Interviewer: Our target is a DUF4351 domain-containing protein from Cyanobacteriota, possibly a single domain of it: MASIMHWMEEGREKGKHEQAVAMILHQLPWKIGAVKPYLQEEIEALSLSALEDLSIALLKFSDSNDLELWLERTARKIPLSVS

The starting design is a 68-residue minibinder: SSEAELREKIEEIKKAVIEFVKENKNDPDFETLKAAALEKIRKKNGGEEGDRLRFQGRKFFRIAEEQL

Backbone model:
């Protein structure tokens, strides 16, 4: 059973994540132009710590390919099927 | 629906990448073959869907090359 403290903490963490995503999506167009929708989805799926790393990395981006490469390198491992 | 179709395409790409890496990872032309396969995926689907599927393919290649 979640406590009120637990629920308030979850709301604060969700708010921090949403704020980080919003700031990055605001800044990226200045560096690389329009952010493709599928890349926006990838950014929204990042952990807060990965978003913080992206906020630093984007300062050196020149185009959308830089974002794609960064996201590819940061992708979480996906279990591969044996078959 | 279009979401289900996209998911099926992503699963097909995952399986194809796994097999491709297993068969070709020691080929000295592997990076050239990988690039050609990814471009074929992009061209077959076109537009934003093609770009998305190529991006997913790159992610699967990175993972498969690391694990296989």
């Amino acid at each position: 059973m979640a406590s009120i403290m637990h629920w308030m903490e979850e709301g604060r963490e969700k708010g921090k994540h949403e704020q980080a995503v919003a700031m990055i999506l605001h800044q990226l167009p200045w560096k690389i132009g329009a952010v493709k929708p599928y890349l926006q989805e990838e950014i929204e799926a990042l952990s807060l710590s990965a978003l913080e790393d992206l906020s630093i990395a984007l300062l050196k981006f020149s185009d959308s390919n830089d974002l794609e490469l960064w996201l590819e390198r940061t992708a979480r491992k996906i279990p591969l099927s044996v078959s | 629906s279009s979401e289900a179709e996209l998911r099926e395409k992503i699963e097909e790409i995952k399986k194809a990448v796994i097999e491709f890496v297993k068969e070709n990872k020691n080929d000295p032309d592997f990076e050239t073959l990988k690039a050609a396969a990814l471009e074929k995926i992009r061209k077959k689907n076109g537009g934003e869907e093609g770009d998305r599927l190529r991006f997913q393919g790159r992610k699967f290649f990175r993972i498969a090359e690391e694990q296989l």

How does it sit?

Designer: Mainly on its third helix. Binder Phe55 nestles among target Tyr38, Leu39, Glu42, Glu68 and Leu71, while binder Arg52, Arg58 and Lys59 form salt bridges with target Glu41, Glu68 and Glu42, respectively. Binder Ile18 and Ile63 meet Leu80 in the target's tail. All structures and outcomes here are computed predictions, with no binding measured.

Interviewer: What does asparagine in place of binder Ala35 do?

Designer: Predicted affinity is essentially unchanged. This second-helix alanine has no stable target contact, and the mutant's placement is uncertain. The starting design remains the incumbent, our best so far.

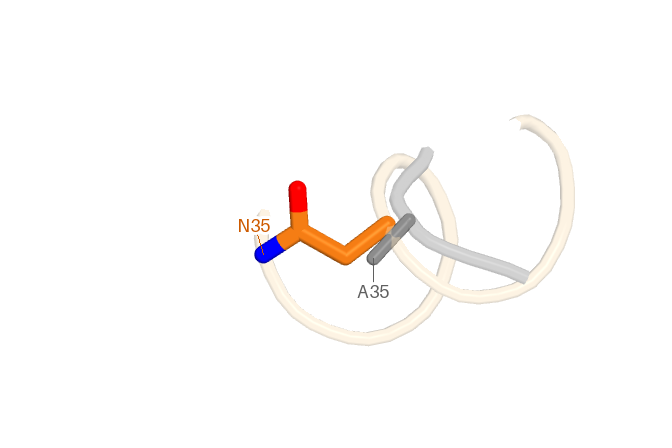
Asparagine replaces Ala35, with the old side chain gray and the new orange; target residues, blue in other close-ups, are too distant to appear. Each close-up shows one of several predicted models, with close polar atoms joined by dashes; only those that persist from model to model count as bonds in the text.

Interviewer: And isoleucine in place of Phe55?

Designer: Predicted affinity falls. No reliable pose emerges, but a smaller, branched side chain probably cannot span the target patch from Tyr38 to Leu71 as the ring does.

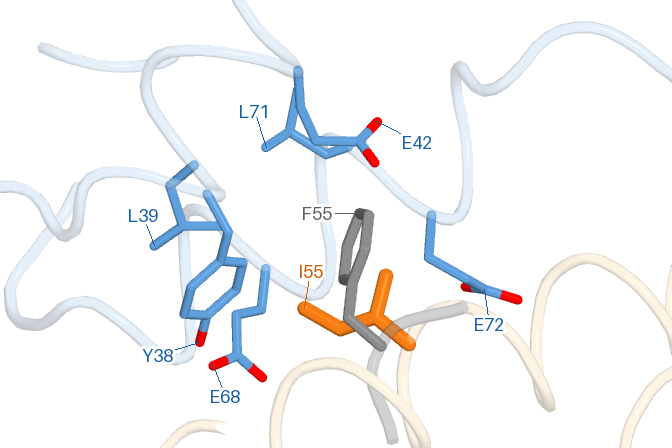
Isoleucine replaces Phe55 near target Tyr38, Glu42 and Leu71.

Interviewer: Arginine in place of Glu48?

Designer: That is expected to reduce affinity. This third-helix glutamate rests against target Pro37. The replacement reverses its charge, but with the mutant's position uncertain, the contacts offer no explanation.

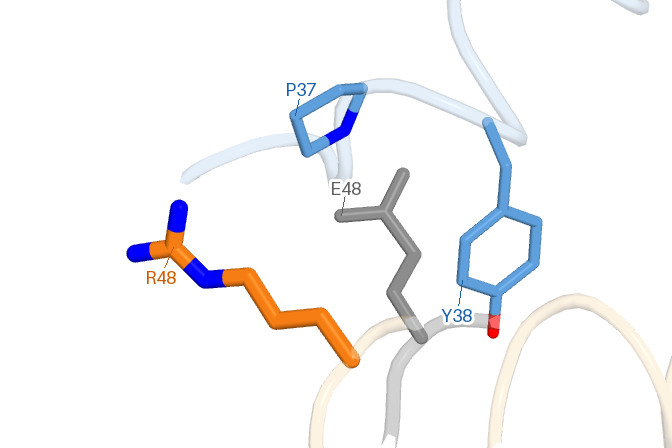
Arginine replaces Glu48 near target Pro37 and Tyr38.

Interviewer: What about histidine in place of Arg52?

Designer: Predicted affinity holds steady, so the incumbent stays. Histidine still lies against target Tyr38, now joined by binder Glu48. The salt bridge to target Glu41 disappears, suggesting it is dispensable.

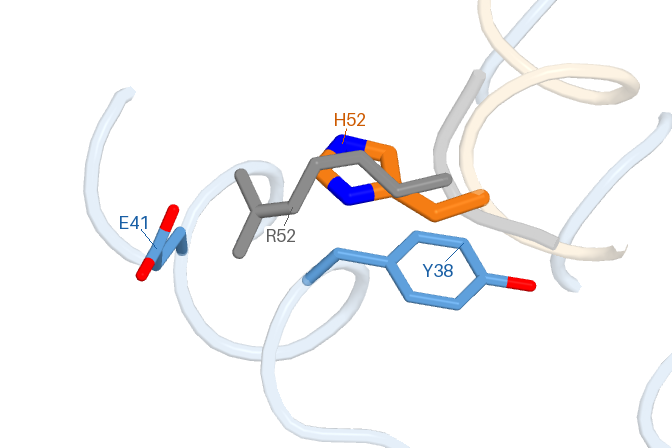
Histidine replaces Arg52 near target Tyr38 and Glu41.

Interviewer: And that histidine together with leucine in place of Phe55?

Designer: Predicted affinity falls, and the mutant cannot be placed reliably. Since histidine alone is tolerated, leucine is the likely cause. Like isoleucine, it is hydrophobic but lacks a broad aromatic face.

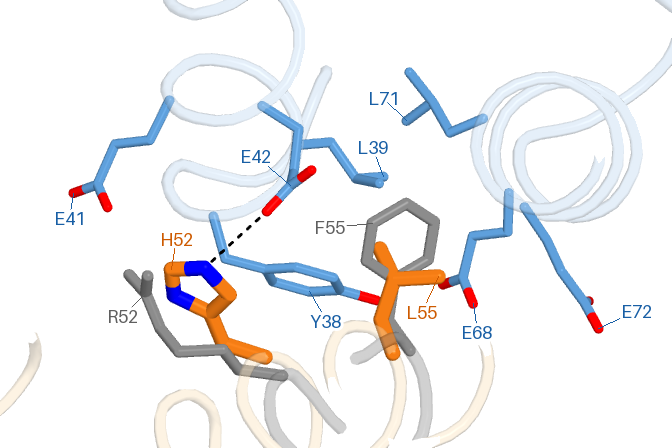
Histidine and leucine replace Arg52 and Phe55 near target Tyr38, Glu41 and Leu71.

Interviewer: Glutamate in place of Lys14, in the first helix?

Designer: Affinity is expected to stay similar. The lysine only grazes target Pro79 and Ser81, perhaps leaving little to lose, though the mutant's pose is doubtful.

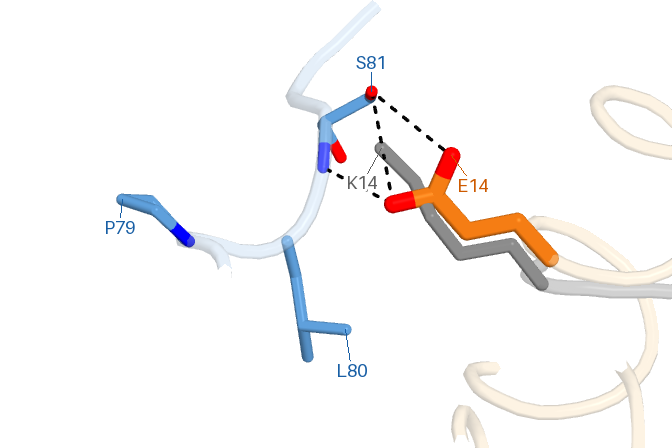
Glutamate replaces Lys14 near target Pro79, Leu80 and Ser81.

Interviewer: How about alanine in place of Arg62, with glutamine in place of Ile63?

Designer: Predicted affinity rises sharply, making this mutant the incumbent. Arg62's hydrogen bonds to the target backbone at Glu72 and Ala75 give way to alanine resting against target Arg76. Where isoleucine only packs against the tail, glutamine keeps touching target Leu80 and hydrogen-bonds to the backbone of Ile78.

Elsewhere, binder Lys14 and Gln67 gain bonds to the target backbone at Ser81 and Arg76, and binder Arg58 pairs with target Glu72. The tail seems to fit better, but neither replacement can take the credit alone.

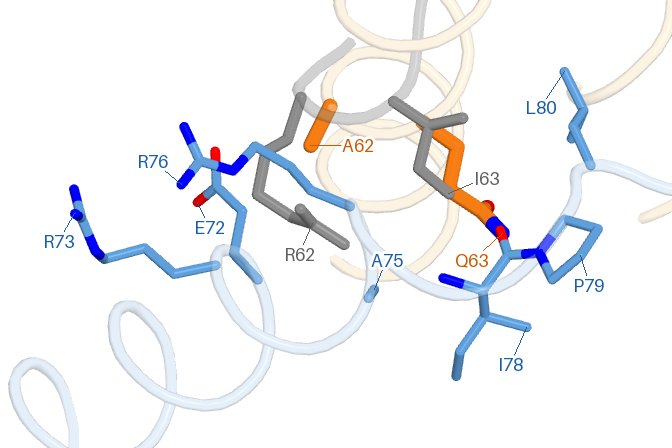
Alanine and glutamine replace Arg62 and Ile63 near target Glu72, Arg76, Ile78 and Leu80.

Interviewer: From there, isoleucine in place of Lys59?

Designer: Predicted affinity barely moves, and lysine stays. Isoleucine loses the salt bridge to target Glu42 but touches Glu72 as well as Ala75, which may compensate.

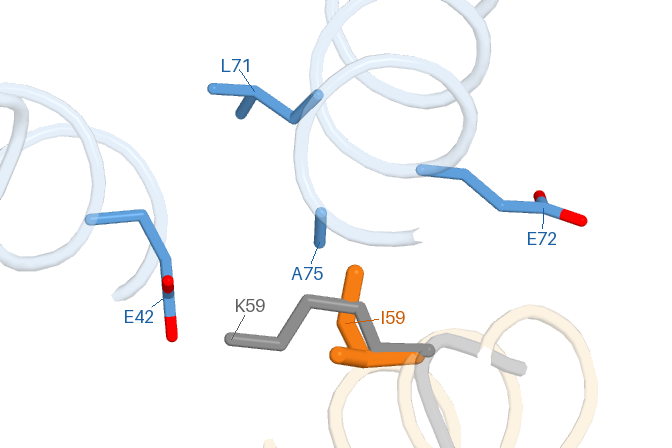
Isoleucine replaces Lys59 near target Glu42, Glu72 and Ala75.

Interviewer: Isoleucine in place of Glu11, plus tyrosine in place of Ala62?

Designer: Together they are expected to reduce affinity. Position 11 loses its faint touch on target Ser83, while tyrosine reaches beyond target Arg76 to Glu72 and Arg73. Its bulk may disturb the fit, though the replacements' effects cannot be separated.

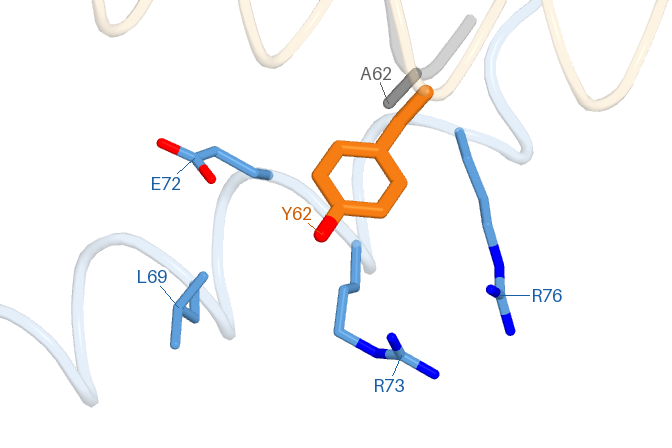
Tyrosine replaces Ala62 near target Glu72, Arg73 and Arg76.

Interviewer: What does tryptophan in place of Arg58 do?

Designer: Predicted affinity falls. Arginine forms salt bridges with target Glu68 and Glu72. Tryptophan lies against these and Leu69, but a neutral ring apparently suits this acidic patch less well.

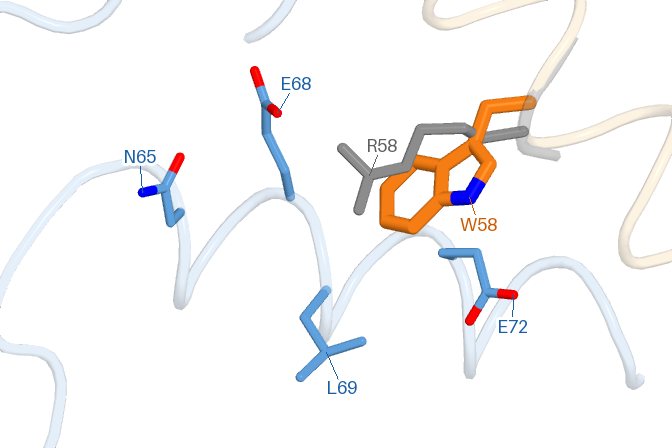
Tryptophan replaces Arg58 near target Glu68, Leu69 and Glu72.

Interviewer: Arginine in place of Lys59?

Designer: Predicted affinity falls steeply. Lysine pairs with target Glu42 and touches Ala75, whereas the mutant has no trustworthy pose. Since uncharged isoleucine is tolerated, the trouble may be fitting arginine's longer, wider tip.

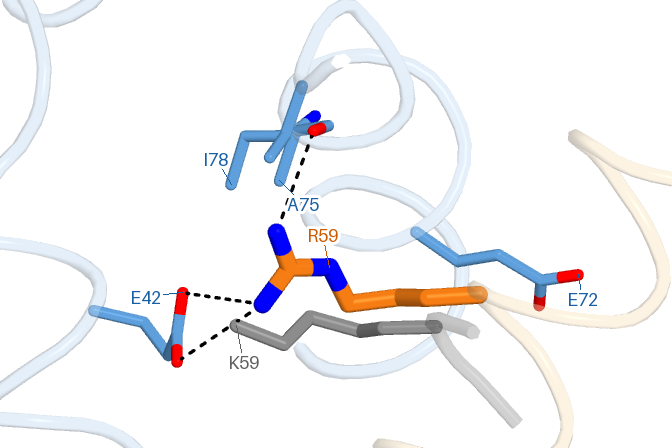
Arginine replaces Lys59 near target Glu42, Glu72 and Ala75.

Interviewer: And valine in place of Ile18?

Designer: Predicted affinity stays level, and the incumbent stands. The shorter side chain only brushes target Leu80, so close packing from this first-helix position seems optional.

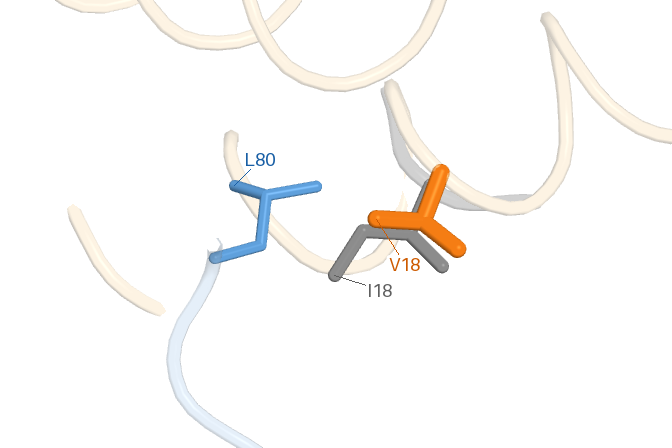
Valine replaces Ile18 near target Leu80.

Interviewer: Phenylalanine in place of Ile18, with aspartate in place of Glu66?

Designer: The pair is expected to reduce affinity. Phenylalanine meets target Val82 instead of Leu80, while aspartate still touches target Arg76. Binder Gln67 loses its bonds to the target backbone at Arg76 and Ile78, and its contact with Pro79. Either replacement might be shifting the tail.

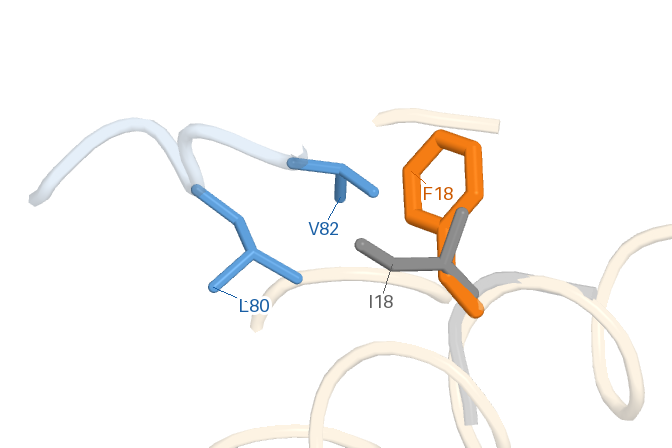
Phenylalanine replaces Ile18 near target Leu80 and Val82.

Interviewer: What about aspartate in place of Ala62?

Designer: Predicted affinity falls a long way. Alanine sits against target Arg76, whereas aspartate brings a negative charge close to target Glu72. Repulsion is the likely reason.

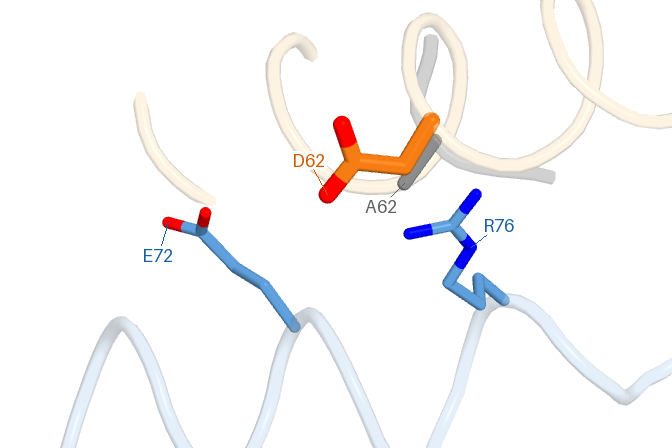
Aspartate replaces Ala62 near target Glu72 and Arg76.

Interviewer: Alanine in place of Glu11?

Designer: This is expected to enhance affinity, and the mutant becomes the incumbent. A marginal contact with target Ser83 goes, while binder Gln63 gains a hydrogen bond to the backbone of target Ala75. Alanine itself has no lasting contact, so the benefit is probably indirect.

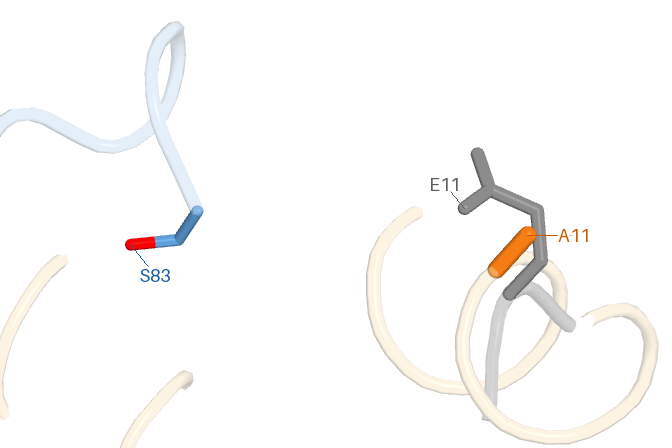
Alanine replaces Glu11 near target Ser83.

Interviewer: Aspartate in place of Glu49, alongside alanine in place of Glu66?

Designer: Predicted affinity is much the same, so neither is kept. Position 49 has no stable target contact either way. Alanine barely reaches target Arg76, suggesting that the glutamate's packing there contributes little.

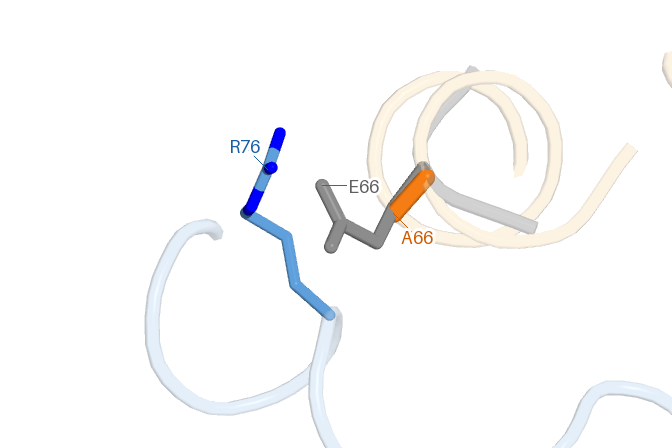
Alanine replaces Glu66 near target Arg76.

Interviewer: Lysine in place of Leu33, in the second helix?

Designer: Predicted affinity rises, giving a new incumbent. Neither side chain steadily touches the target, so direct contacts don't explain it. Elsewhere, binder Lys14 and Leu68 settle against target Ser83 and Leu80, respectively, while binder Lys59 loses its packing against target Glu42.

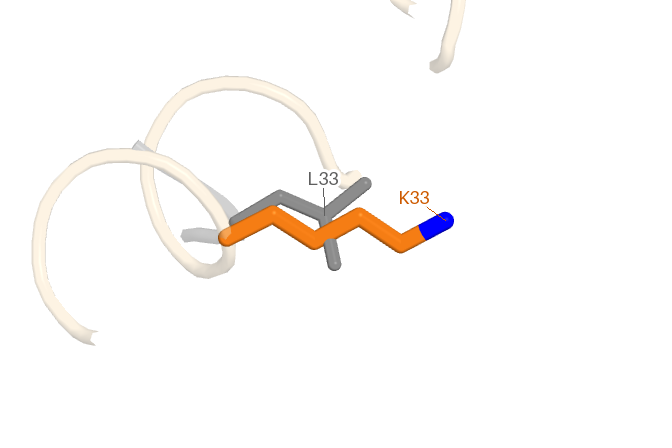
Lysine replaces Leu33, with no target residue close enough to show.

Interviewer: And glycine in place of Glu66?

Designer: That is expected to reduce affinity. Contact with target Arg76 vanishes, and binder Lys14 shifts its hydrogen bonds from target Leu80 and Ser83 to Ser81. Since the mutant carrying alanine here holds level, glycine's flexibility may be loosening the third helix.

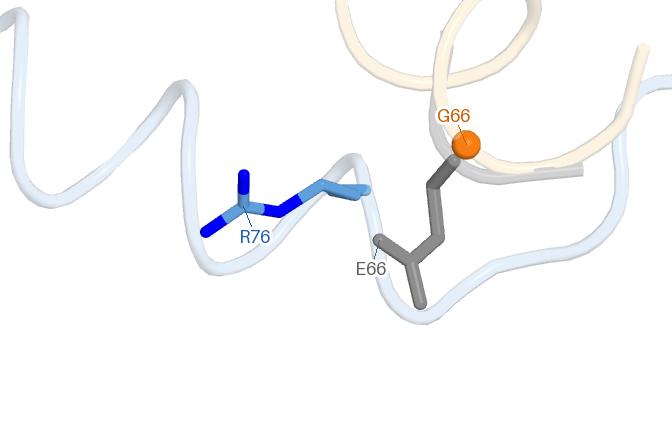
Glycine replaces Glu66 near target Arg76.

Interviewer: Which design is best overall?

Designer: The one carrying Ala11, Lys33, Ala62 and Gln63, with a confidently modelled interface and predicted affinity far above the start: SSEAELREKIAEIKKAVIEFVKENKNDPDFETKKAAALEKIRKKNGGEEGDRLRFQGRKFFAQAEEQL

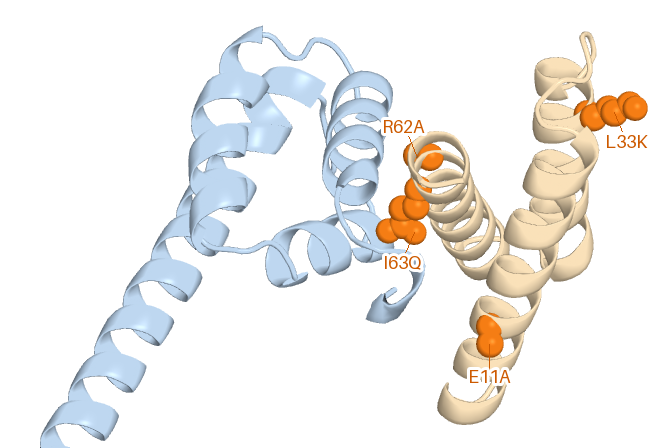
The final complex shows the target pale blue, the binder pale orange and side chains that differ from the start as orange spheres.

Interviewer: What does this target want from a binder?

Designer: The predictions favor a helix with aromatic Phe55 against target Tyr38 and Leu71, and positive Arg58 facing target Glu68 and Glu72. They favor small, neutral Ala62 paired with Gln63, which joins binder Lys14 and Gln67 in hydrogen-bonding to the backbone of the target's tail. Binder position 18 accepts isoleucine or valine, and 59 lysine or isoleucine, while Ala11 and Lys33 appear to help indirectly.

On the binder, the predictions argue against trading Phe55 for leucine or isoleucine, and against arginine at 48, tryptophan at 58 or glycine at 66. Above all, they disfavor arginine at 59 and aspartate at 62.